An arginine set between glycines in a loop marks one side of this site on a translation initiation factor from Myxococcia. Nearby strands present a lysine and a leucine, and a second glycine-rich loop follows a helix. The binder was a helical miniprotein of 90 residues. Nothing here was measured: every structure was predicted, and every outcome was inferred from those predictions.

Target sequence: MPESARPAPGLGKLVLQREKKGRGGKTVTRVRGLPPDELPRWAGDLKRALGCGATVEGDDVVLLGDLVGRAADWLTARGAKQVVRGN

Starting binder: SREMERAFERAMETLEKVDVEKMIEVVREEFKPYFNEEEIELIVSFVREAGKGNEERAREIAEKMMERMGDNGTLWFLEFIEDVKDEVNQ

Backbone model:
Amino acid sequence: MPESARPAPGLGKLVLQREKKGRGGKTVTRVRGLPPDELPRWAGDLKRALGCGATVEGDDVVLLGDLVGRAADWLTARGAKQVVRGN
Amino acid sequence: SREMERAFERAMETLEKVDVEKMIEVVREEFKPYFNEEEIELIVSFVREAGKGNEERAREIAEKMMERMGDNGTLWFLEFIEDVKDEVNQ
Repeated sequence: MPESARPAPGLGKLVLQREKKGRGGKTVTRVRGLPPDELPRWAGDLKRALGCGATVEGDDVVLLGDLVGRAADWLTARGAKQVVRGN
Repeated sequence: SREMERAFERAMETLEKVDVEKMIEVVREEFKPYFNEEEIELIVSFVREAGKGNEERAREIAEKMMERMGDNGTLWFLEFIEDVKDEVNQ
């Protein structure tokens, strides 16, 4: 049996925040609270689901675009217990 | 979409007027953490063809970008061109 049956605590409470980043100061969406061991997997899944650029930065996933709403909906559908939307 | 079409048309006008090789350098540096090598090469190809004024070819590449890196990724890139055009042309 794989050990994937453990709870997914990174999907308990997530925080999504808009920020200005990079050259040109464009809006990105930062996803905080994902499981640290699975960040590249989550970045890849979000990239495909939302049709955007994405990377791991520290303990977060950063999405290129103003994607708070779409990311919140997608993460809720994946079992996030609470998604807090920053502005 | 209409928003994508407007963004494409603006980017075509801008890229015909910029230092294309400098724009490519900026785009590679900014986008490398967020996109894979194939996606980056599509973006670079778009900048080159748009810079030459090859609208039909640039449109074909933008359609491939939408298919492979998503509509949001493509739109973000086209808008990024407008945001950095003055820096590139300095």

Each candidate was made from the parent sequence, the best design up to that point, and compared with it.

The first candidate was E30->D + W76->Y. On binder helix 2, E30 had touched target G22 and hydrogen-bonded to the R23 backbone. On helix 5, W76 had rested against target K26 and L64 and hydrogen-bonded to the T27 backbone. The pair ranked far better and became the parent sequence. D30 formed a salt bridge with target R23, which binder E87 now also touched, while Y76 lay against K26, L64 and G65. Charge pairing or a closer ring fit may have helped, but neither mutation was tested alone.

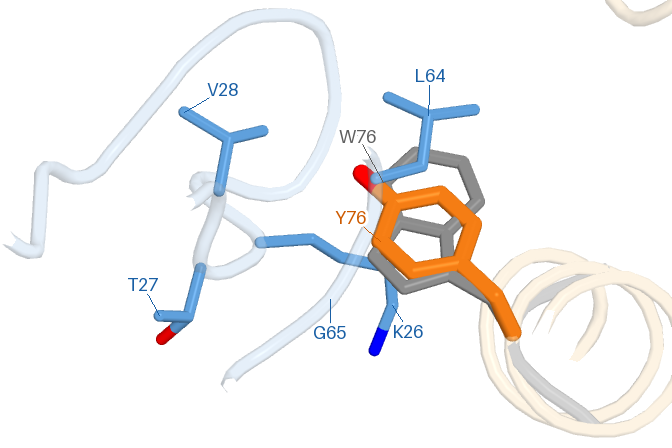
W76->Y beside target K26, L64 and G65, with the old side chain gray, the new one orange and target residues blue. The close-ups each come from a single predicted structure, whose polar contacts are dashed; the text counts only contacts that most of the models share.

Y34->S changed a helix 2 residue that covered target G53, A54, T55, V62 and L64 and made backbone hydrogen bonds to K47 and A54. The predicted effect was negative. Serine kept those bonds but lost T55 and V62, probably being too short to span the strand surface.

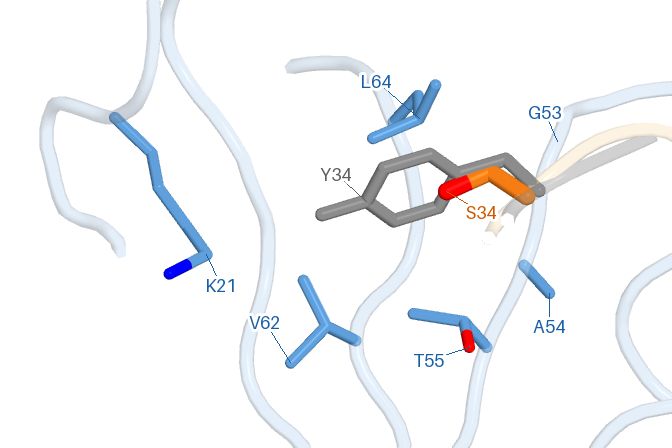
Y34->S near target T55, V62 and L64.

Y76->H replaced the binder ring lying against target K26, L64 and G65. It was far inferior by the score. Histidine touched the same residues, although binder D30 traded its R23 salt bridge for a backbone hydrogen bond. A smaller, more polar ring may have covered the leucine and the lysine's hydrocarbon stem less well.

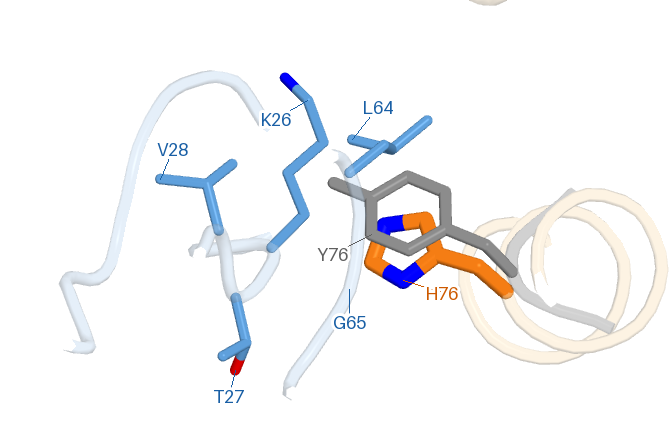
Y76->H near target K26, L64 and G65.

F35->Y added a hydroxyl to a binder loop residue that sat on target C52, G53 and L64. The ranking was about the same, so the parent sequence stayed. Tyrosine also reached K47 and hydrogen-bonded to the G53 backbone, while binder P33 lost its packing on T55. The hydroxyl seemed tolerated, with no net gain.

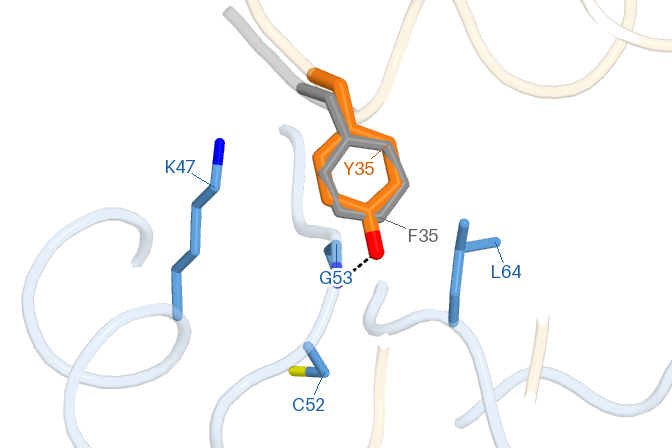
F35->Y near target K47, C52, G53 and L64.

V26->D + N72->H came next. Binder V26 had touched target R23, and N72, on helix 5, had hydrogen-bonded to the L50 and G51 backbones and touched L67. The candidate underperformed in silico. D26 gained a salt bridge to R23, and H72 gained C52 packing and a hydrogen bond to R70 but lost the L50 bond. That loss may have outweighed the gains, though either mutation could have been responsible.

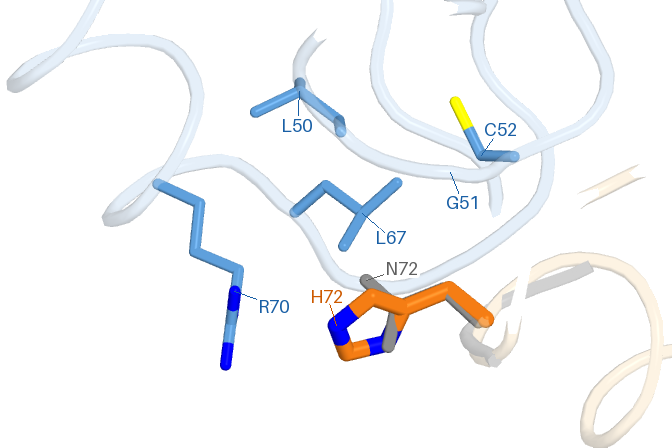
N72->H near target L50, G51 and R70.

Y76->L put an aliphatic side chain where the binder's ring met target K26, L64 and G65. The calculation strongly disfavored it. Leucine kept only L64, suggesting that hydrophobicity could not replace the reach of a broad, flat ring.

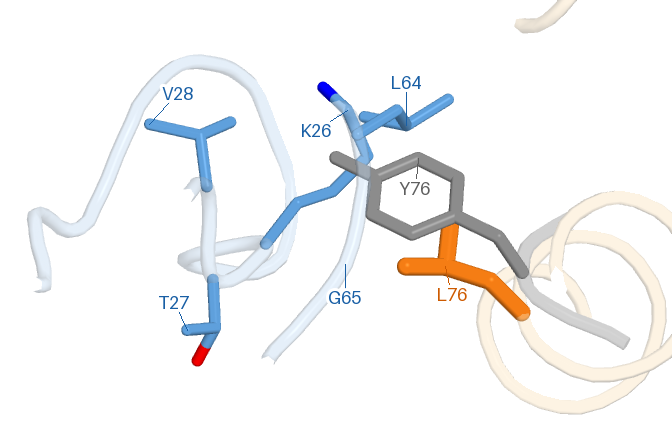
Y76->L near target K26, L64 and G65.

Y34->Q exchanged the binder ring spanning target G53, A54, T55, V62 and L64 for an amide. It ranked far worse. Glutamine retained all those partners, but binder P33 lost its hydrogen bond to T55, and binder K22 came close to the like-charged target R23. A flexible, polar chain plausibly seated the helix less well on this largely nonpolar patch.

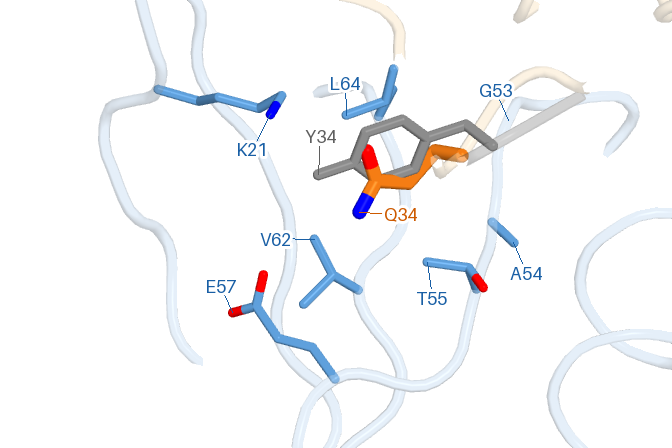
Y34->Q near target A54, T55, V62 and L64.

In P33->H + G70->S, the binder's proline had packed against target T55 and bonded to it through the backbone, while the loop glycine had only grazed G51. The predicted effect was strongly negative. H33 kept the bond without the packing. S70 hydrogen-bonded to the G51 backbone, but binder N72 lost its bonds to L50 and G51, and F80 left K26. Serine may have displaced a useful backbone pairing, though its effect was not isolated.

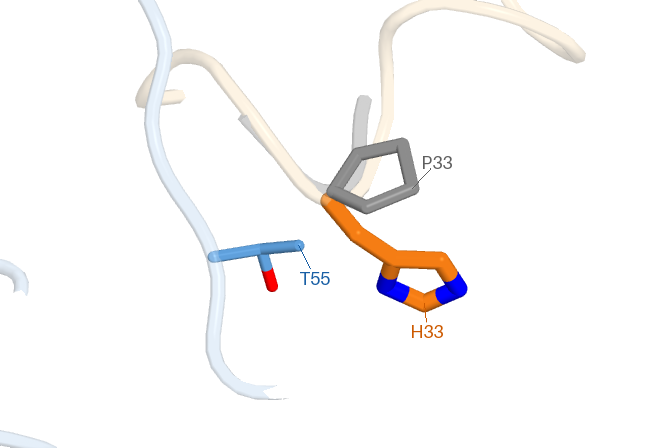
P33->H beside target T55.

Y34->H offered a different ring to the target patch that tyrosine covered, including T55, V62 and L64. This candidate underperformed by a wide margin. Histidine preserved the backbone bonds but missed V62, so this position appeared to need size and nonpolar surface as well as aromaticity.

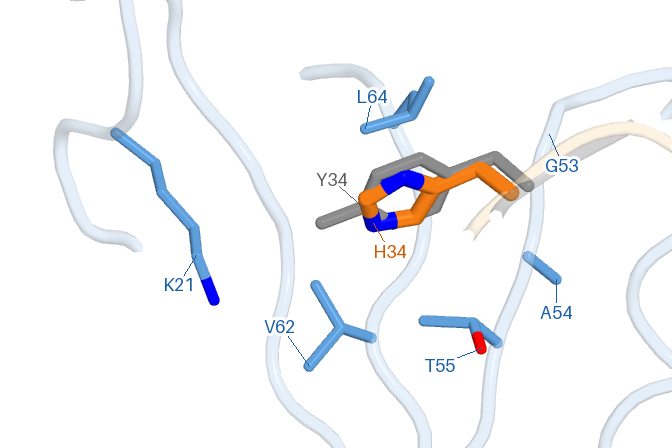
Y34->H near target T55, V62 and L64.

F80->Y altered a helix 5 ring that touched target R23 and K26. It was superior by the score and became the parent sequence. Y80 touched only K26, so the contacts did not explain the gain. A hydroxyl may simply have suited these charged surroundings.

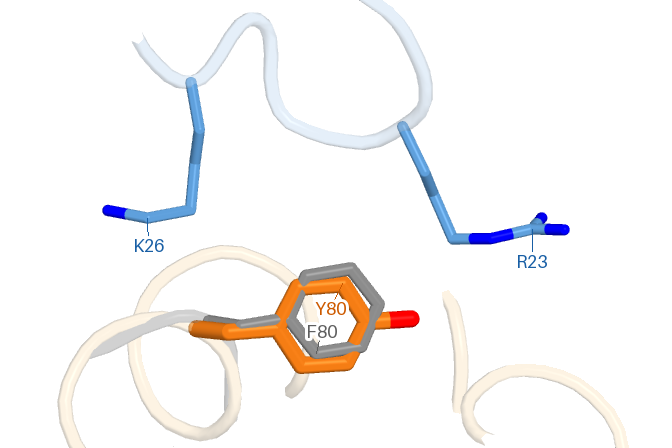
F80->Y near target R23 and K26.

Y76->Q + Y80->H replaced both binder tyrosines touching target K26, the former also touching L64 and G65. The pair was heavily disfavored by the calculation. Q76 kept only L64 and G65, while H80 touched R23 and K26. Binder Y34 lost V62, and D83 stopped packing on K26. Poorer cover for the lysine was a possible cause.

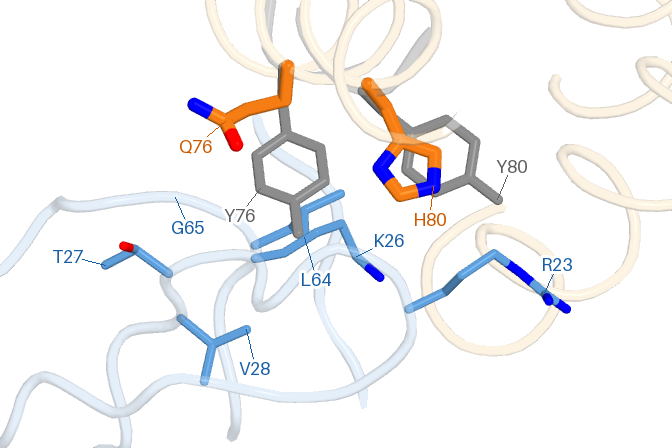
Y76->Q + Y80->H near target R23, K26 and L64.

Y76->Q alone then removed the ring against target K26, L64 and G65 while leaving binder Y80. It ranked far worse, so this mutation could account for the previous drop by itself. Q76, Y80 and D83 all lost packing on K26, and binder F35 left C52. The ring at 76 seemed to organize its neighbors' contacts too.

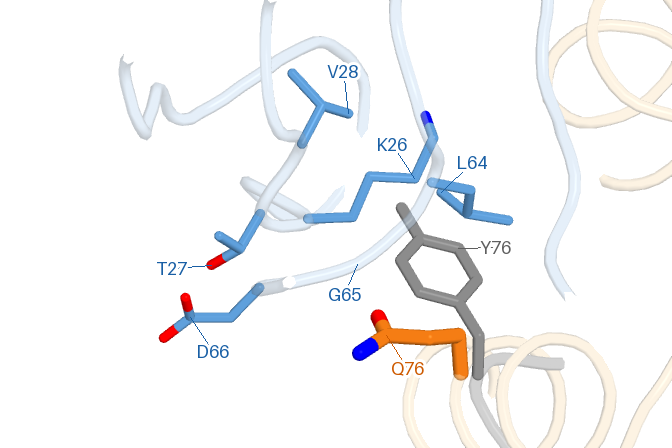
Y76->Q near target K26, L64 and G65.

E29->R + Y34->Q changed the binder glutamate paired with target R23 and the tyrosine over T55, V62 and L64. The result was far inferior by the score, and the binder could not be placed reliably enough to read contacts. Arginine facing arginine might repel, but Y34->Q had already been very costly alone.

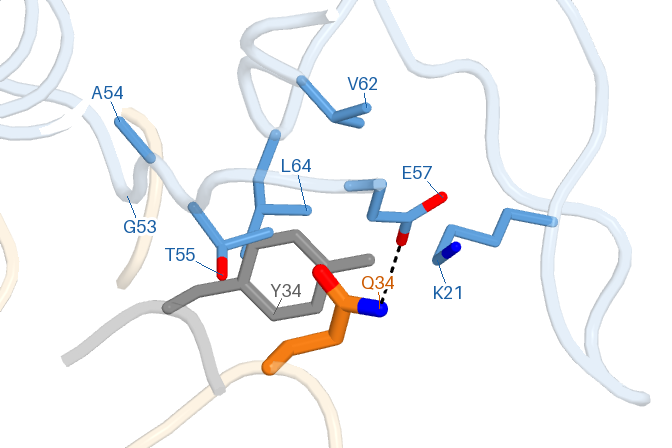
Y34->Q near target T55, V62 and L64.

I43->M + E82->D involved binder residues on helices 3 and 5, neither in steady contact with the target. The candidate outperformed the parent sequence in silico and replaced it. The new residues made no steady contact either, leaving the gain unexplained and unassigned. An effect within the binder's own fold was possible.

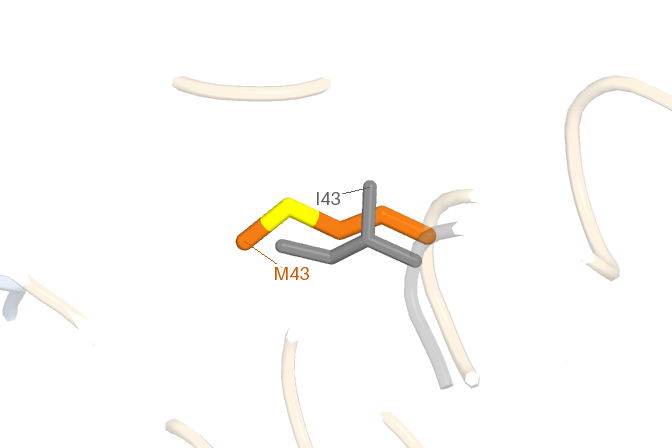
I43->M, with no target residue close enough to be drawn.

D30->I + P33->E replaced the binder aspartate bridging to target R23 and the proline against T55. The predicted effect was sharply negative. I30 made no steady contact, and E33 kept only the backbone bond to T55. Binder E29 lost its R23 salt bridge and Y34 lost V62, though E79 gained a bridge to K26. Leaving R23 without these acidic partners probably hurt, but the proline's loss may also have mattered.

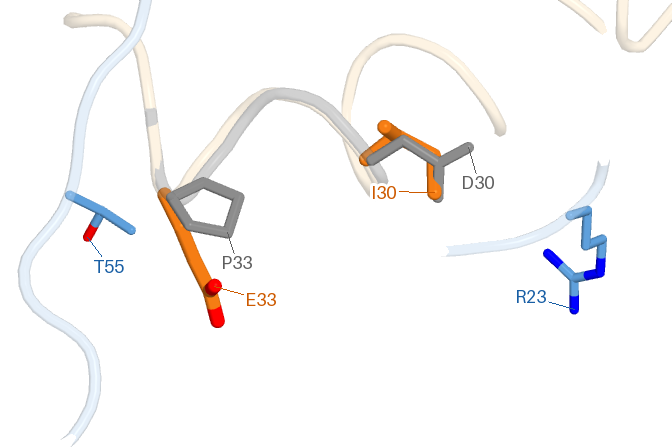
D30->I + P33->E near target R23 and T55.

F35->I + E39->K changed the binder ring on target C52, G53 and L64 and the helix 3 glutamate paired with K47. It ranked far worse. I35 merely brushed G53, and K39 had no steady partner. Lost ring packing and a reversed charge near K47 were both plausible causes, and they could not be separated.

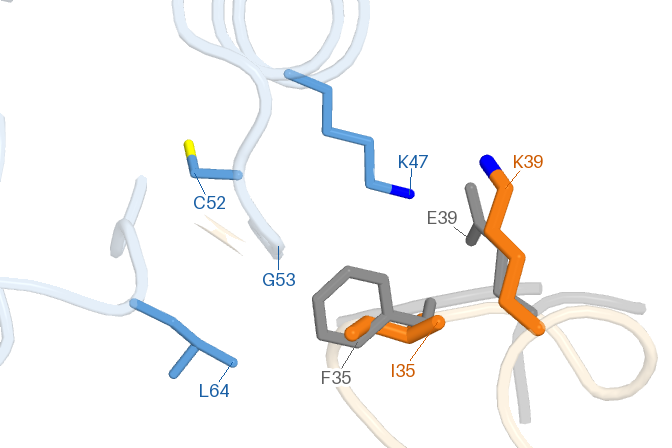
F35->I + E39->K near target K47, C52, G53 and L64.

The best design overall carried E30->D + I43->M + W76->Y + F80->Y + E82->D. It ranked far better than the start, and its interface was predicted with confidence.

Final binder: SREMERAFERAMETLEKVDVEKMIEVVREDFKPYFNEEEIELMVSFVREAGKGNEERAREIAEKMMERMGDNGTLYFLEYIDDVKDEVNQ

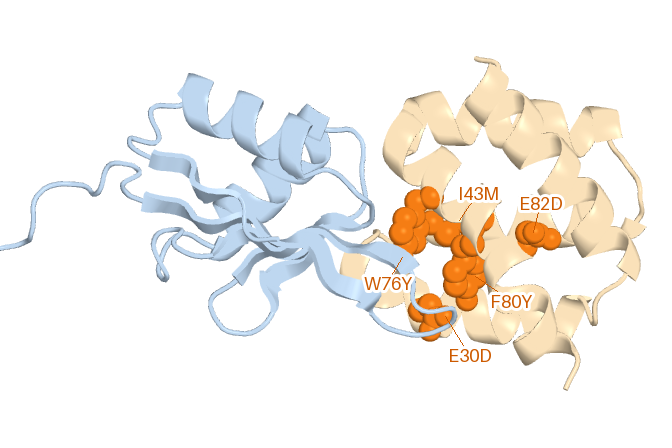
The final complex, with the target pale blue, the binder pale orange and side chains that differ from the start as orange spheres.

The predictions favored aromatic cover around target L64: binder tyrosine at 34 reaching T55 and V62, tyrosine at 76 reaching K26 and G65, and phenylalanine or tyrosine at 35. Beside target K26, they preferred tyrosine to phenylalanine at binder position 80. With less certainty, since these mutations came in pairs, they favored acids at binder 29 and 30 for target R23 and at 39 for K47, proline at 33 against T55, and G70 and N72 beside the target's L50 and G51 backbone. The changes to avoid, by these calculations, were smaller or nonaromatic side chains at 34 and 76, even those that kept the same neighbors, and probably any loss of the acids facing the target's positive charges.